# Editing a minibinder against YafQ

The target is YafQ, the mRNA-degrading endonuclease toxin of the YafQ-DinJ toxin-antitoxin module from Gammaproteobacteria.

Target sequence: MKVMQTPRFQRAAKKLKRSQKADLDNAIRCLIEEPDIGDVKVGDLAGIRVYKFKMTGQLTLLAYRYDDGELTLTLLMLGSHENFYRDLKR

Starting binder: PPNLSPEEREEARRRELQMLLRILLAVIATYEEDHGFSPKMRELFRQLMEAVRAGDLDLQAKYLQEMVDEADDPEARAMFDAVKSVVERLQ

Folding the sequences together gives this model.
């Protein structure tokens, strides 16, 4: 399976502390093993899914896309509801 | 930044905003699953999604503003308003 990351995802991941990154790595491993685990949102708009997990006790959302034809997992965006919207203004 | 023409830069900006909008709509749907929506808010969200499928940016902004006005939770209001700002940047 090919794992891709958007620049927006990469910027969010770079800000993480070591313990947070360990939880993120575990979440990504879960997605690699079960790409369909996140709920499909927005119907047929882009096949975007959201995976919920805890990162050092904080409920965190990982938006991603999975293309099973290309066996490609694309990590789109990471954060809590509040942090998503604060980063938009930067 | 790459050596993109002005036209290529604008197309890339629009593509990024369109992807961001889709991501944020998915986050709204996740919020709804976690917290629930009133029947009125659920209908507004349904209408928003129809406007998204139609590519009607004016209706998207309109329904997002109605969702802002209907929300009784500050976090939900901030979420809908931020999504509206992305729609406005695409207009």
């Amino acid at each position: 399976m090919k794992v891709m990351q958007t620049p927006r995802f990469q910027r969010a991941a770079k800000k993480l502390k070591r313990s947070q990154k360990a939880d993120l790595d575990n979440a990504i491993r879960c997605l690699i093993e079960e790409p369909d685990i996140g709920d499909v949102k927005v119907g047929d708009l882009a096949g975007i899914r959201v995976y919920k997990f805890k990162m050092t006790g904080q409920l965190t959302l990982l938006a991603y896309r999975y293309d099973d034809g290309e066996l490609t997992l694309t990590l789109l965006m990471l954060g809590s509801h509040e942090n998503f919207y604060r980063d938009l203004k930067r | 930044p790459p050596n993109l023409s002005p036209e290529e830069r604008e197309e890339a900006r629009r593509r990024e905003l369109q992807m961001l909008l889709r991501i944020l709509l998915a986050v709204i749907a996740t919020y709804e699953e976690d917290h629930g929506f009133s029947p009125k808010m659920r209908e507004l969200f349904r209408q928003l999604m129809e406007a998204v499928r139609a590519g009607d940016l004016d209706l998207q902004a309109k329904y997002l503003q109605e969702m802002v006005d209907e929300a009784d939770d500050p976090e939900a209001r901030a979420m809908f308003d931020a999504v509206k700002s992305v729609v406005e940047r695409l207009q």

Every structure and change in binding described here is computed rather than measured.

## Step 1: p.Ala29Pro

The binder's Ala29 rests against the target's Lys41. Would one anticipate weaker binding with p.Ala29Pro?

No, comparable binding is predicted, and the starting design remains the current lead. Proline adds contact with the target's Val42, perhaps offsetting the Lys41 contact that the binder's Ala26 loses.

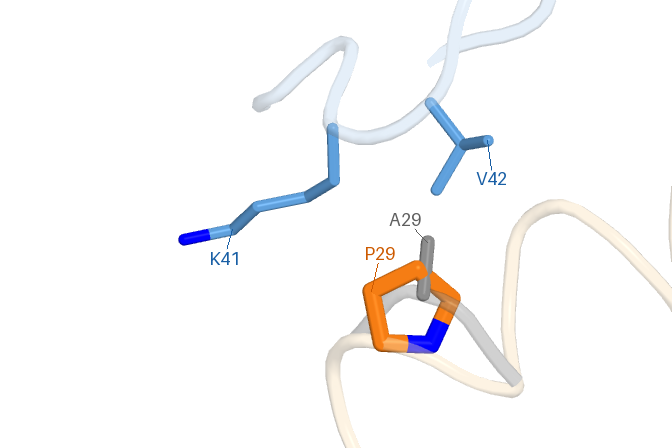
The p.Ala29Pro edit (old side chain gray, new orange) beside the target's Lys41 and Val42 (blue). The close-ups each come from a single predicted structure, whose polar contacts are dashed; a bond that most other predictions lack is treated as absent in the text.

## Step 2: p.Leu24Gly and p.Glu75Gln

The binder's Leu24 lies against the target's Phe84, Tyr85 and Leu88, while Glu75 grazes the target's His81 and Glu82. Are p.Leu24Gly and p.Glu75Gln bad news?

No, the prediction is good news, and this becomes the current lead. Gln75 settles against the target's His81, Gly24 only brushes Leu88, and the binder's Ile23 gains the target's Ile48 and Ala63. Removing leucine may let helix 1 sit closer, though neither edit is tested alone.

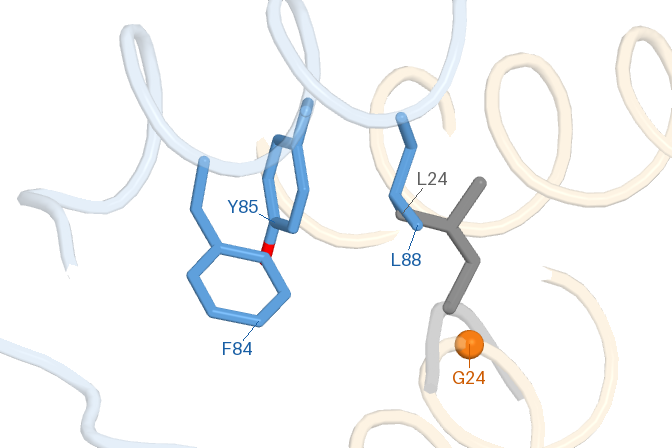
The p.Leu24Gly edit with the target's Phe84, Tyr85 and Leu88.

## Step 3: p.Ala29Val, p.Met79His and p.Ala82Met

The binder's Ala29 touches the target's Val42, Met79 its Tyr85, and Ala82 its Tyr85, Leu88 and Lys89. What is the likely effect of these edits?

A loss in binding is predicted, so they are dropped. Val29 adds the target's Val40 and His79 keeps Tyr85, but Met82 loses Leu88. The binder's Asp81 and Arg89 also release the target's Lys89, suggesting that added bulk displaces helix 4.

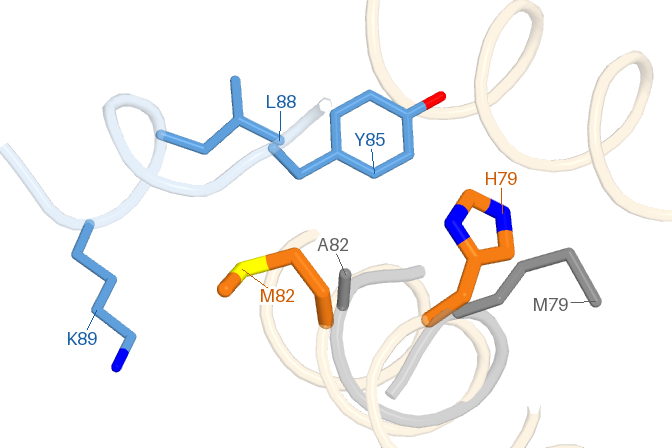
The p.Ala82Met and p.Met79His edits with the target's Tyr85, Leu88 and Lys89.

## Step 4: p.Arg15Lys, p.Ala29Pro and p.Gln75Glu

The binder's Arg15 has no lasting contact, Ala29 meets the target's Val42, and Gln75 its His81. Would these edits compromise the hold?

Unlikely; the modelled hold tightens, and the current lead takes all three. Lys15 stays uninvolved, Pro29 adds the target's Lys41, and the restored Glu75 hydrogen-bonds to its His81 and Tyr85. The binder's Ile23 also reaches the target's Leu88. The gain cannot be assigned to one edit.

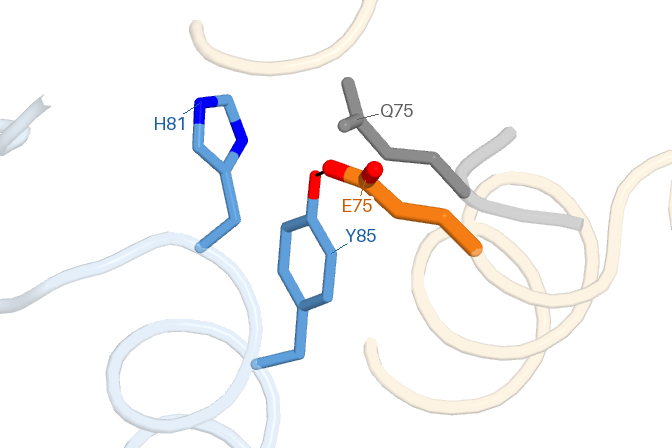
The p.Gln75Glu edit with the target's His81 and Tyr85.

## Step 5: p.Leu20Ala, p.Thr30Arg and p.Arg89Pro

The binder's Leu20 contacts the target's Arg8 and Leu88, and Thr30 its Val50 and Lys52. Arg89 hydrogen-bonds to the target's backbone at Lys89 and Arg90. How does this variant compare with the current lead?

It is predicted to underperform badly and is discarded. No reliable bound arrangement emerges. Lost hydrophobic contact, arginine beside a positive lysine, and a helix-breaking proline are all plausible causes.

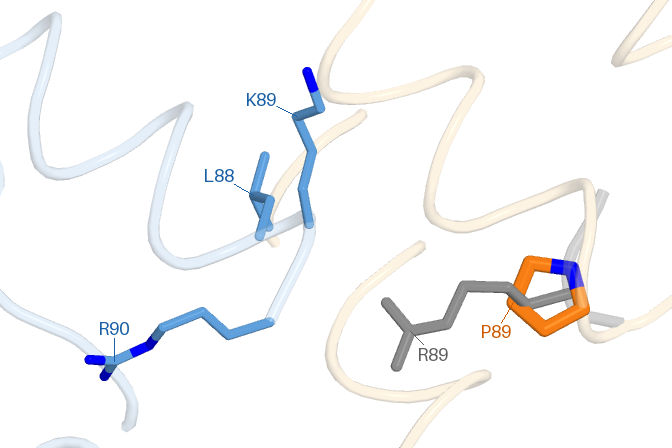
The p.Arg89Pro edit, overlaid on the earlier design's pose, with the target's Leu88, Lys89 and Arg90.

## Step 6: p.Met19Ser, p.Leu20Val and p.Val27Ile

The binder's Met19 skims the target's Ile48 and Leu76, Leu20 spans its Arg8 and Leu88, and Val27 meets its Leu61 and Phe84. Would this variant bind better or worse?

Far worse, by prediction, so the current lead stays. Ser19 loses contact, Val20 keeps only the target's Leu88, and Ile27 trades Leu61 for Val50. The binder's Arg22 leaves the target's Leu45, Ala46 and Ile48, suggesting that helix 1 shifts.

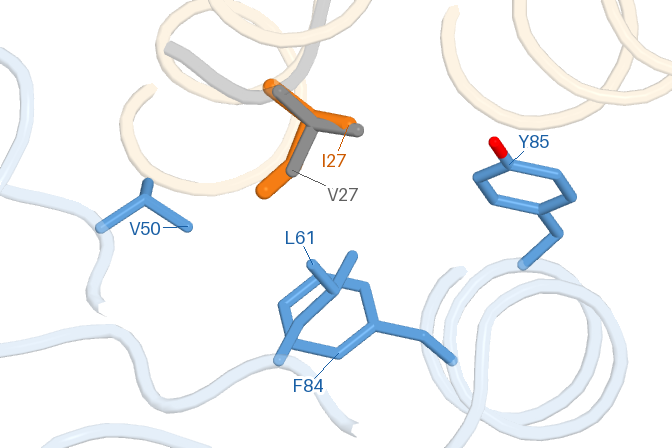
The p.Val27Ile edit with the target's Val50, Leu61, Phe84 and Tyr85.

## Step 7: p.Met19Trp and p.Val86Ile

The binder's Met19 lightly contacts the target's Ile48 and Leu76, and Val86 leans on its Leu88. Would one anticipate weaker binding from larger residues here?

Yes, weaker binding is predicted, and both are dropped. Trp19 reaches the target's Ala46, Ile48 and Arg65, and Ile86 keeps Leu88. However, the binder's Leu20 loses the target's Leu88 and Ile23 loses Ala63, so the bulk may pry more useful contacts apart.

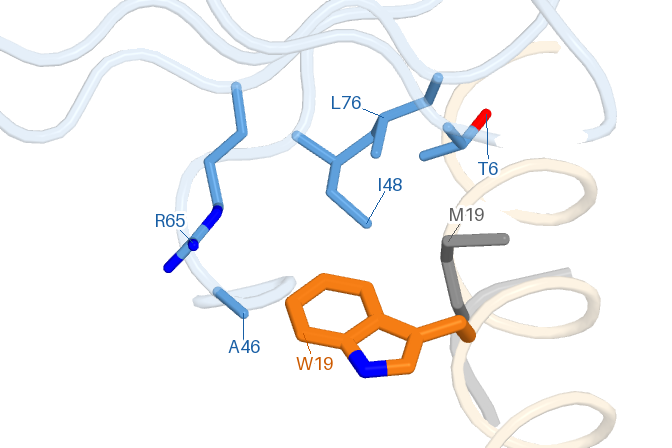
The p.Met19Trp edit with the target's Thr6, Ala46, Ile48, Arg65 and Leu76.

## Step 8: p.Leu20Tyr, p.Val27Tyr and p.Val86Ala

The binder's Leu20 and Val86 share the target's Leu88, and Val27 sits against its Leu61 and Phe84. Are these edits bad news?

Yes, very bad news for predicted binding, and none is kept. Tyr20 hydrogen-bonds to the target's Arg8 and Tyr27 adds Val50 and Ala63. Yet the binder's Tyr20 and Ile23 both lose the target's Leu88, and Ala86 scarcely reaches it. Uncovering that hydrophobic residue probably outweighs the additions.

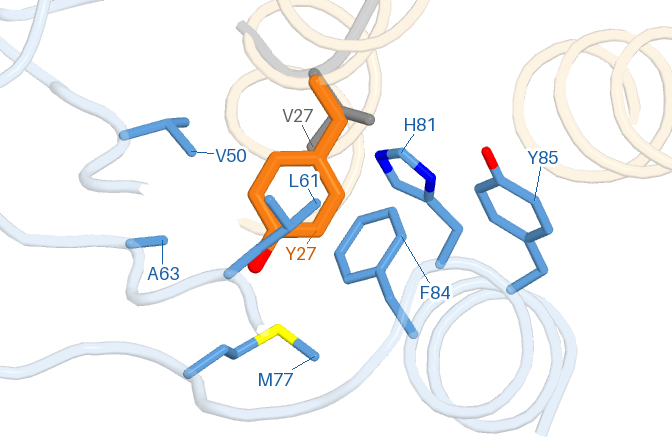
The p.Val27Tyr edit with the target's Val50, Leu61, Ala63, Met77, His81, Phe84 and Tyr85.

## Step 9: p.Val83Ile

The binder's Val83 makes no consistent contact with the target. What is the likely effect of p.Val83Ile?

No real change is predicted, and the current lead stays. Isoleucine just grazes the target's Leu88, apparently too lightly to matter.

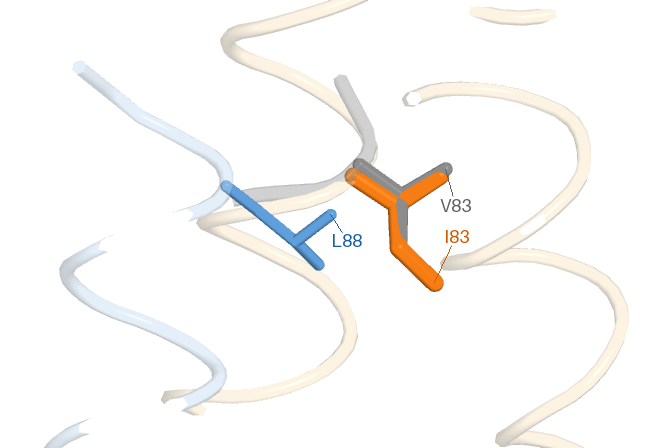
The p.Val83Ile edit with the target's Leu88.

## Step 10: p.Ala26Val and p.Glu33Asp

The binder's Ala26 brushes the target's Leu45, Ile48 and Val50, while Glu33 forms salt bridges with its Lys41 and Lys52. Would these edits compromise the hold?

Unlikely; the modelled hold stays about the same, and neither is adopted. Val26 presses more fully on those target residues and adds Arg49. The shorter Asp33 loses the target's Lys52 and approaches its like-charged Asp39, so gains and losses may cancel.

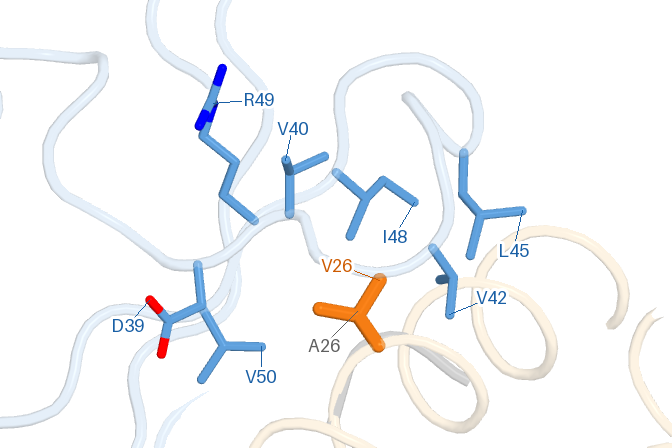
The p.Ala26Val edit with the target's Asp39, Val40, Val42, Leu45, Ile48, Arg49 and Val50.

## Step 11: p.Glu75Asn

The binder's Glu75 hydrogen-bonds to the target's His81 and Tyr85. How does p.Glu75Asn compare with the current lead?

It roughly matches it in predicted binding and is not adopted. Asparagine retains only a glancing contact with the target's Tyr85, which suggests those hydrogen bonds contribute little.

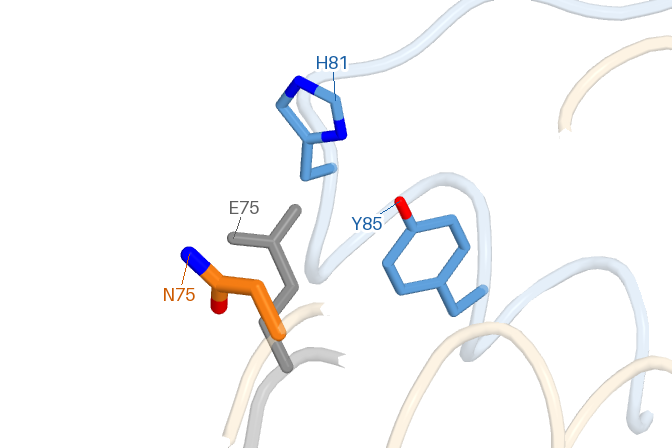
The p.Glu75Asn edit with the target's His81 and Tyr85.

## Step 12: p.Leu20Ser, p.Leu25Phe and p.Arg89Val

The binder's Leu20 touches the target's Arg8 and Leu88, Leu25 its Leu45, and Arg89 its C-terminal backbone. Would this variant bind better or worse?

Predicted binding drops sharply, so it is set aside. Phe25 keeps the target's Leu45, Val89 loses contact, and Ser20 hydrogen-bonds to Arg8 but leaves Leu88. The binder's Ile23 also loses the target's Ile48 and Ala63. A polar bond seems a poor substitute for hydrophobic fit.

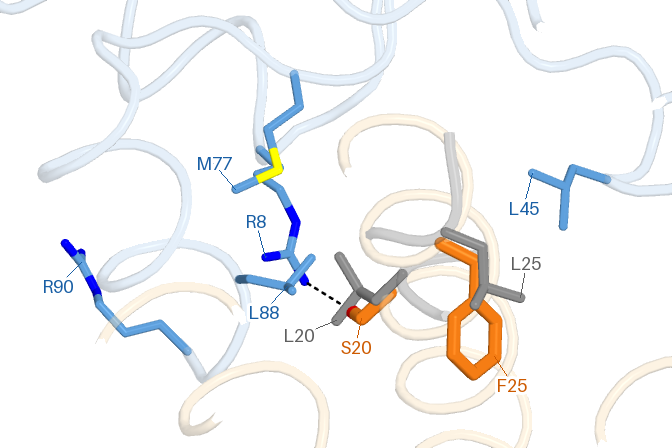
The p.Leu20Ser and p.Leu25Phe edits with the target's Arg8, Leu45, Met77, Leu88 and Arg90.

## Step 13: p.Leu20Val and p.Ala26Arg

The binder's Leu20 sits against the target's Arg8 and Leu88, and Ala26 skims its Leu45, Ile48 and Val50. Would one anticipate weaker binding from this pair?

Yes, much weaker binding is predicted, and the pair is dropped. Val20 keeps both neighbors and Arg26 gains a salt bridge with the target's Asp39. The binder's Ile23 loses the target's Leu88, hinting at poorer seating, but the contacts do not fully explain so large a fall.

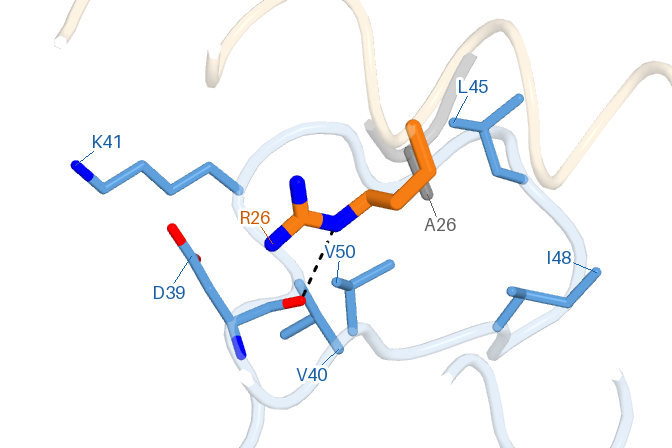
The p.Ala26Arg edit with the target's Asp39, Val40, Lys41, Leu45, Ile48 and Val50.

## Step 14: p.Val27Gly

The binder's Val27 rests on the target's Leu61 and Phe84. Is p.Val27Gly bad news?

No, it is good news for predicted binding, and this becomes the current lead. Gly27 only brushes the target's Val50 and Tyr85. However, the binder's Gly24 backbone now hydrogen-bonds to that Tyr85, while Ala26 engages the target's Ile48 and Tyr31 its His81. Removing the side chain probably lets the helix nestle closer.

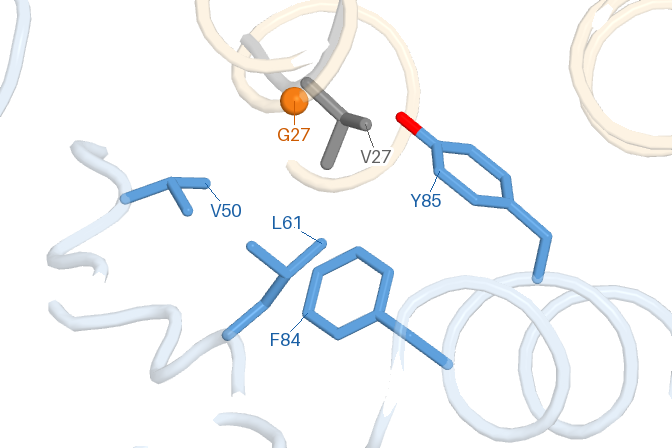
The p.Val27Gly edit with the target's Val50, Leu61, Phe84 and Tyr85.

## Step 15: p.Glu33Asp, p.Phe45Tyr and p.Arg89Gln

The binder's Glu33 pairs with the target's Lys52, Phe45 touches its Val42, and Arg89 bonds to its Lys89 backbone. What is the likely effect of these edits?

A loss is predicted, so the current lead stays. Asp33 switches to the target's Lys41, Tyr45 loosens from Val42, and Gln89 loses contact. Since Asp33 was tolerated in step 10, the other edits are likelier causes.

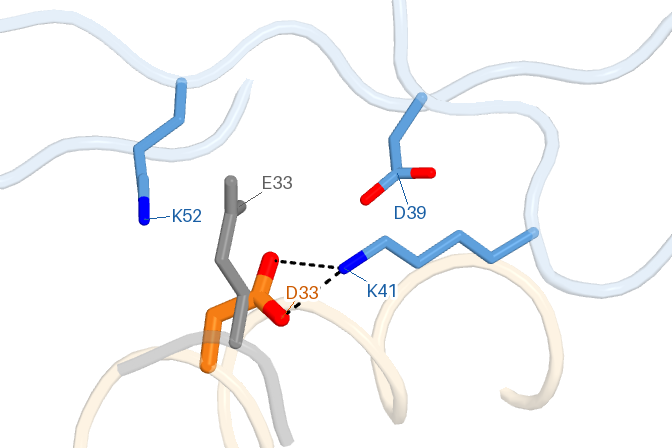
The p.Glu33Asp edit with the target's Asp39, Lys41 and Lys52.

## Step 16: p.Leu20Tyr, p.Leu25Phe and p.Ala26Val

The binder's Leu20 meets the target's Arg8 and Leu88, Leu25 its Leu45, and Ala26 its Ile48. Would enlarging them compromise the hold?

Yes, severely, according to the prediction, and the edits are discarded. The binder finds no trustworthy placement, possibly because the combined bulk crowds a close-fitting helix.

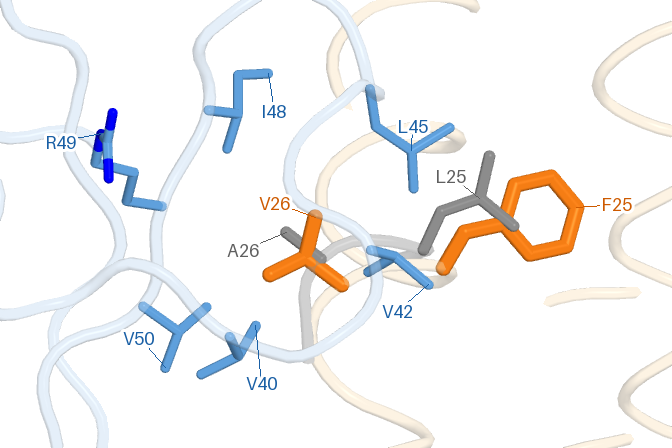
The p.Ala26Val and p.Leu25Phe edits with the target's Val40, Val42, Leu45, Ile48, Arg49 and Val50.

## Step 17: p.Glu16Gln, p.Leu25Arg and p.Arg89Lys

The binder's Glu16 forms a salt bridge with the target's Arg8, Leu25 covers its Leu45, and Arg89 bonds to its Lys89 backbone. How does this variant compare with the current lead?

It is predicted to fall far short and is dropped. Its position on the target is uncertain. Neutralizing a salt bridge and putting charge against a hydrophobic residue could each contribute.

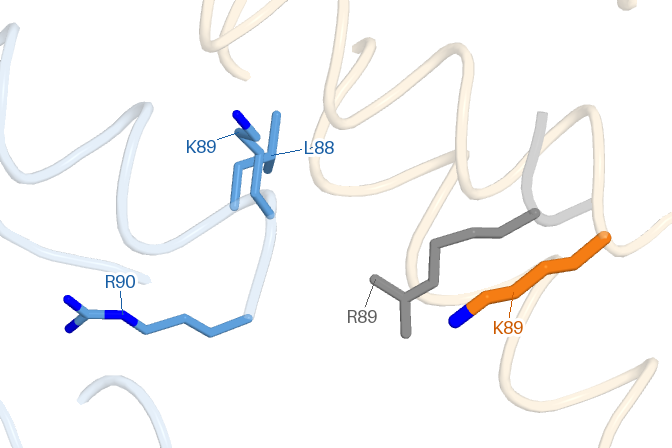
The p.Arg89Lys edit, overlaid on the earlier design's pose, with the target's Leu88, Lys89 and Arg90.

## Step 18: p.Glu75Met

The binder's Glu75 touches and hydrogen-bonds to the target's His81. Would p.Glu75Met bind better or worse?

Neither; predicted binding is about the same, and glutamate stays. Methionine touches the target's His81 without the hydrogen bond, again suggesting a tolerant position.

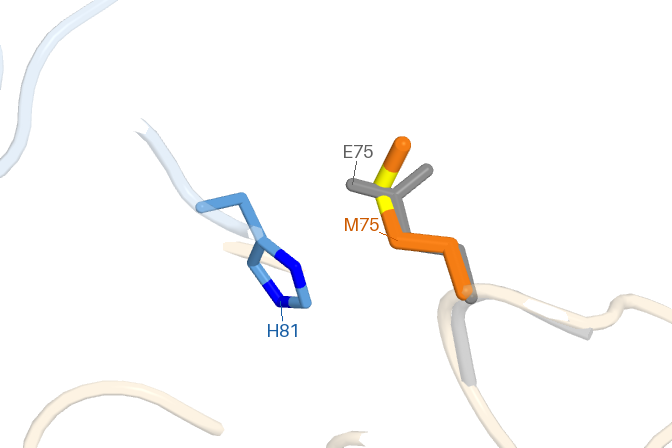
The p.Glu75Met edit with the target's His81.

## Step 19: p.Glu33Lys, p.Met49Asn and p.Ala82Ser

The binder's Glu33 pairs with the target's Lys52 near Asp39, Met49 touches its Val42, and Ala82 its Tyr85 and Lys89. Would one anticipate weaker binding from these edits?

Yes, far weaker binding is predicted, and none is kept. Lys33 pairs with the target's Asp39 instead, and Ser82 bonds to its Tyr85 backbone. However, the binder's Asn49 and Pro29 lose the target's Val42, while Arg22 and Leu25 lose Leu45. Exposing this hydrophobic loop is a likely cost.

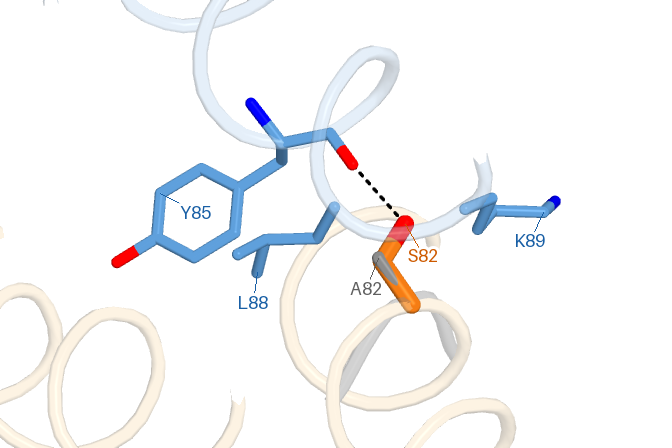
The p.Ala82Ser edit with the target's Tyr85, Leu88 and Lys89.

## What YafQ wants from a binder

The best design comes from step 14 and carries p.Arg15Lys, p.Leu24Gly, p.Val27Gly and p.Ala29Pro. It is predicted to bind far better than the start, with a confidently modelled interface.

Final binder: PPNLSPEEREEARRKELQMLLRIGLAGIPTYEEDHGFSPKMRELFRQLMEAVRAGDLDLQAKYLQEMVDEADDPEARAMFDAVKSVVERLQ

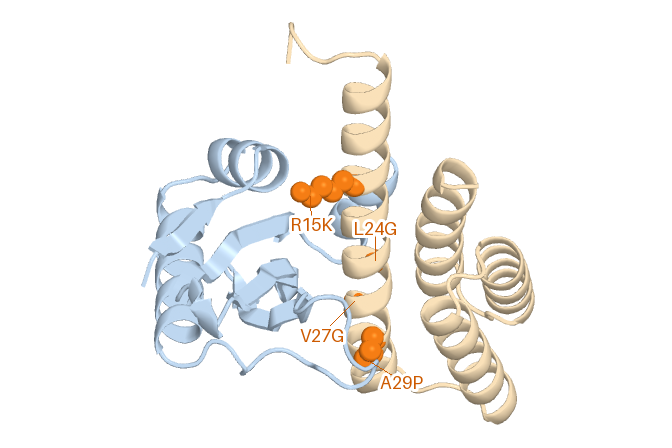
The final complex, with the target pale blue, the binder pale orange and side chains differing from the start as orange spheres.

The predictions favor a close-fitting helix 1, with glycine at binder positions 24 and 27 near the target's Tyr85. Only the gain from Gly27 is isolated. The binder's Ile23, never edited, supplies a hydrophobic center against the target's Ile48, Ala63, Leu76, Met77, Phe84 and Leu88. The binder's Leu20 also looks important, since every variant replacing it fares far worse, although always with other edits.

Around this center, the models favor nonpolar cover for the target's Val42 and Leu45 from the binder's Leu25, Pro29, Phe45 and Met49. The binder's Met79, Ala82, Val83 and Val86 similarly cover the target's Tyr85 and Leu88. At the edges, the binder's acidic Glu16 meets the target's Arg8, Glu33 and Asp34 meet its Lys52, and Arg89 bonds to its backbone. Binder positions 75 and 83 tolerate the single edits tried.

The predictions disfavor bulk that props the helices away from the target, and new polar bonds gained at the expense of hydrophobic contact.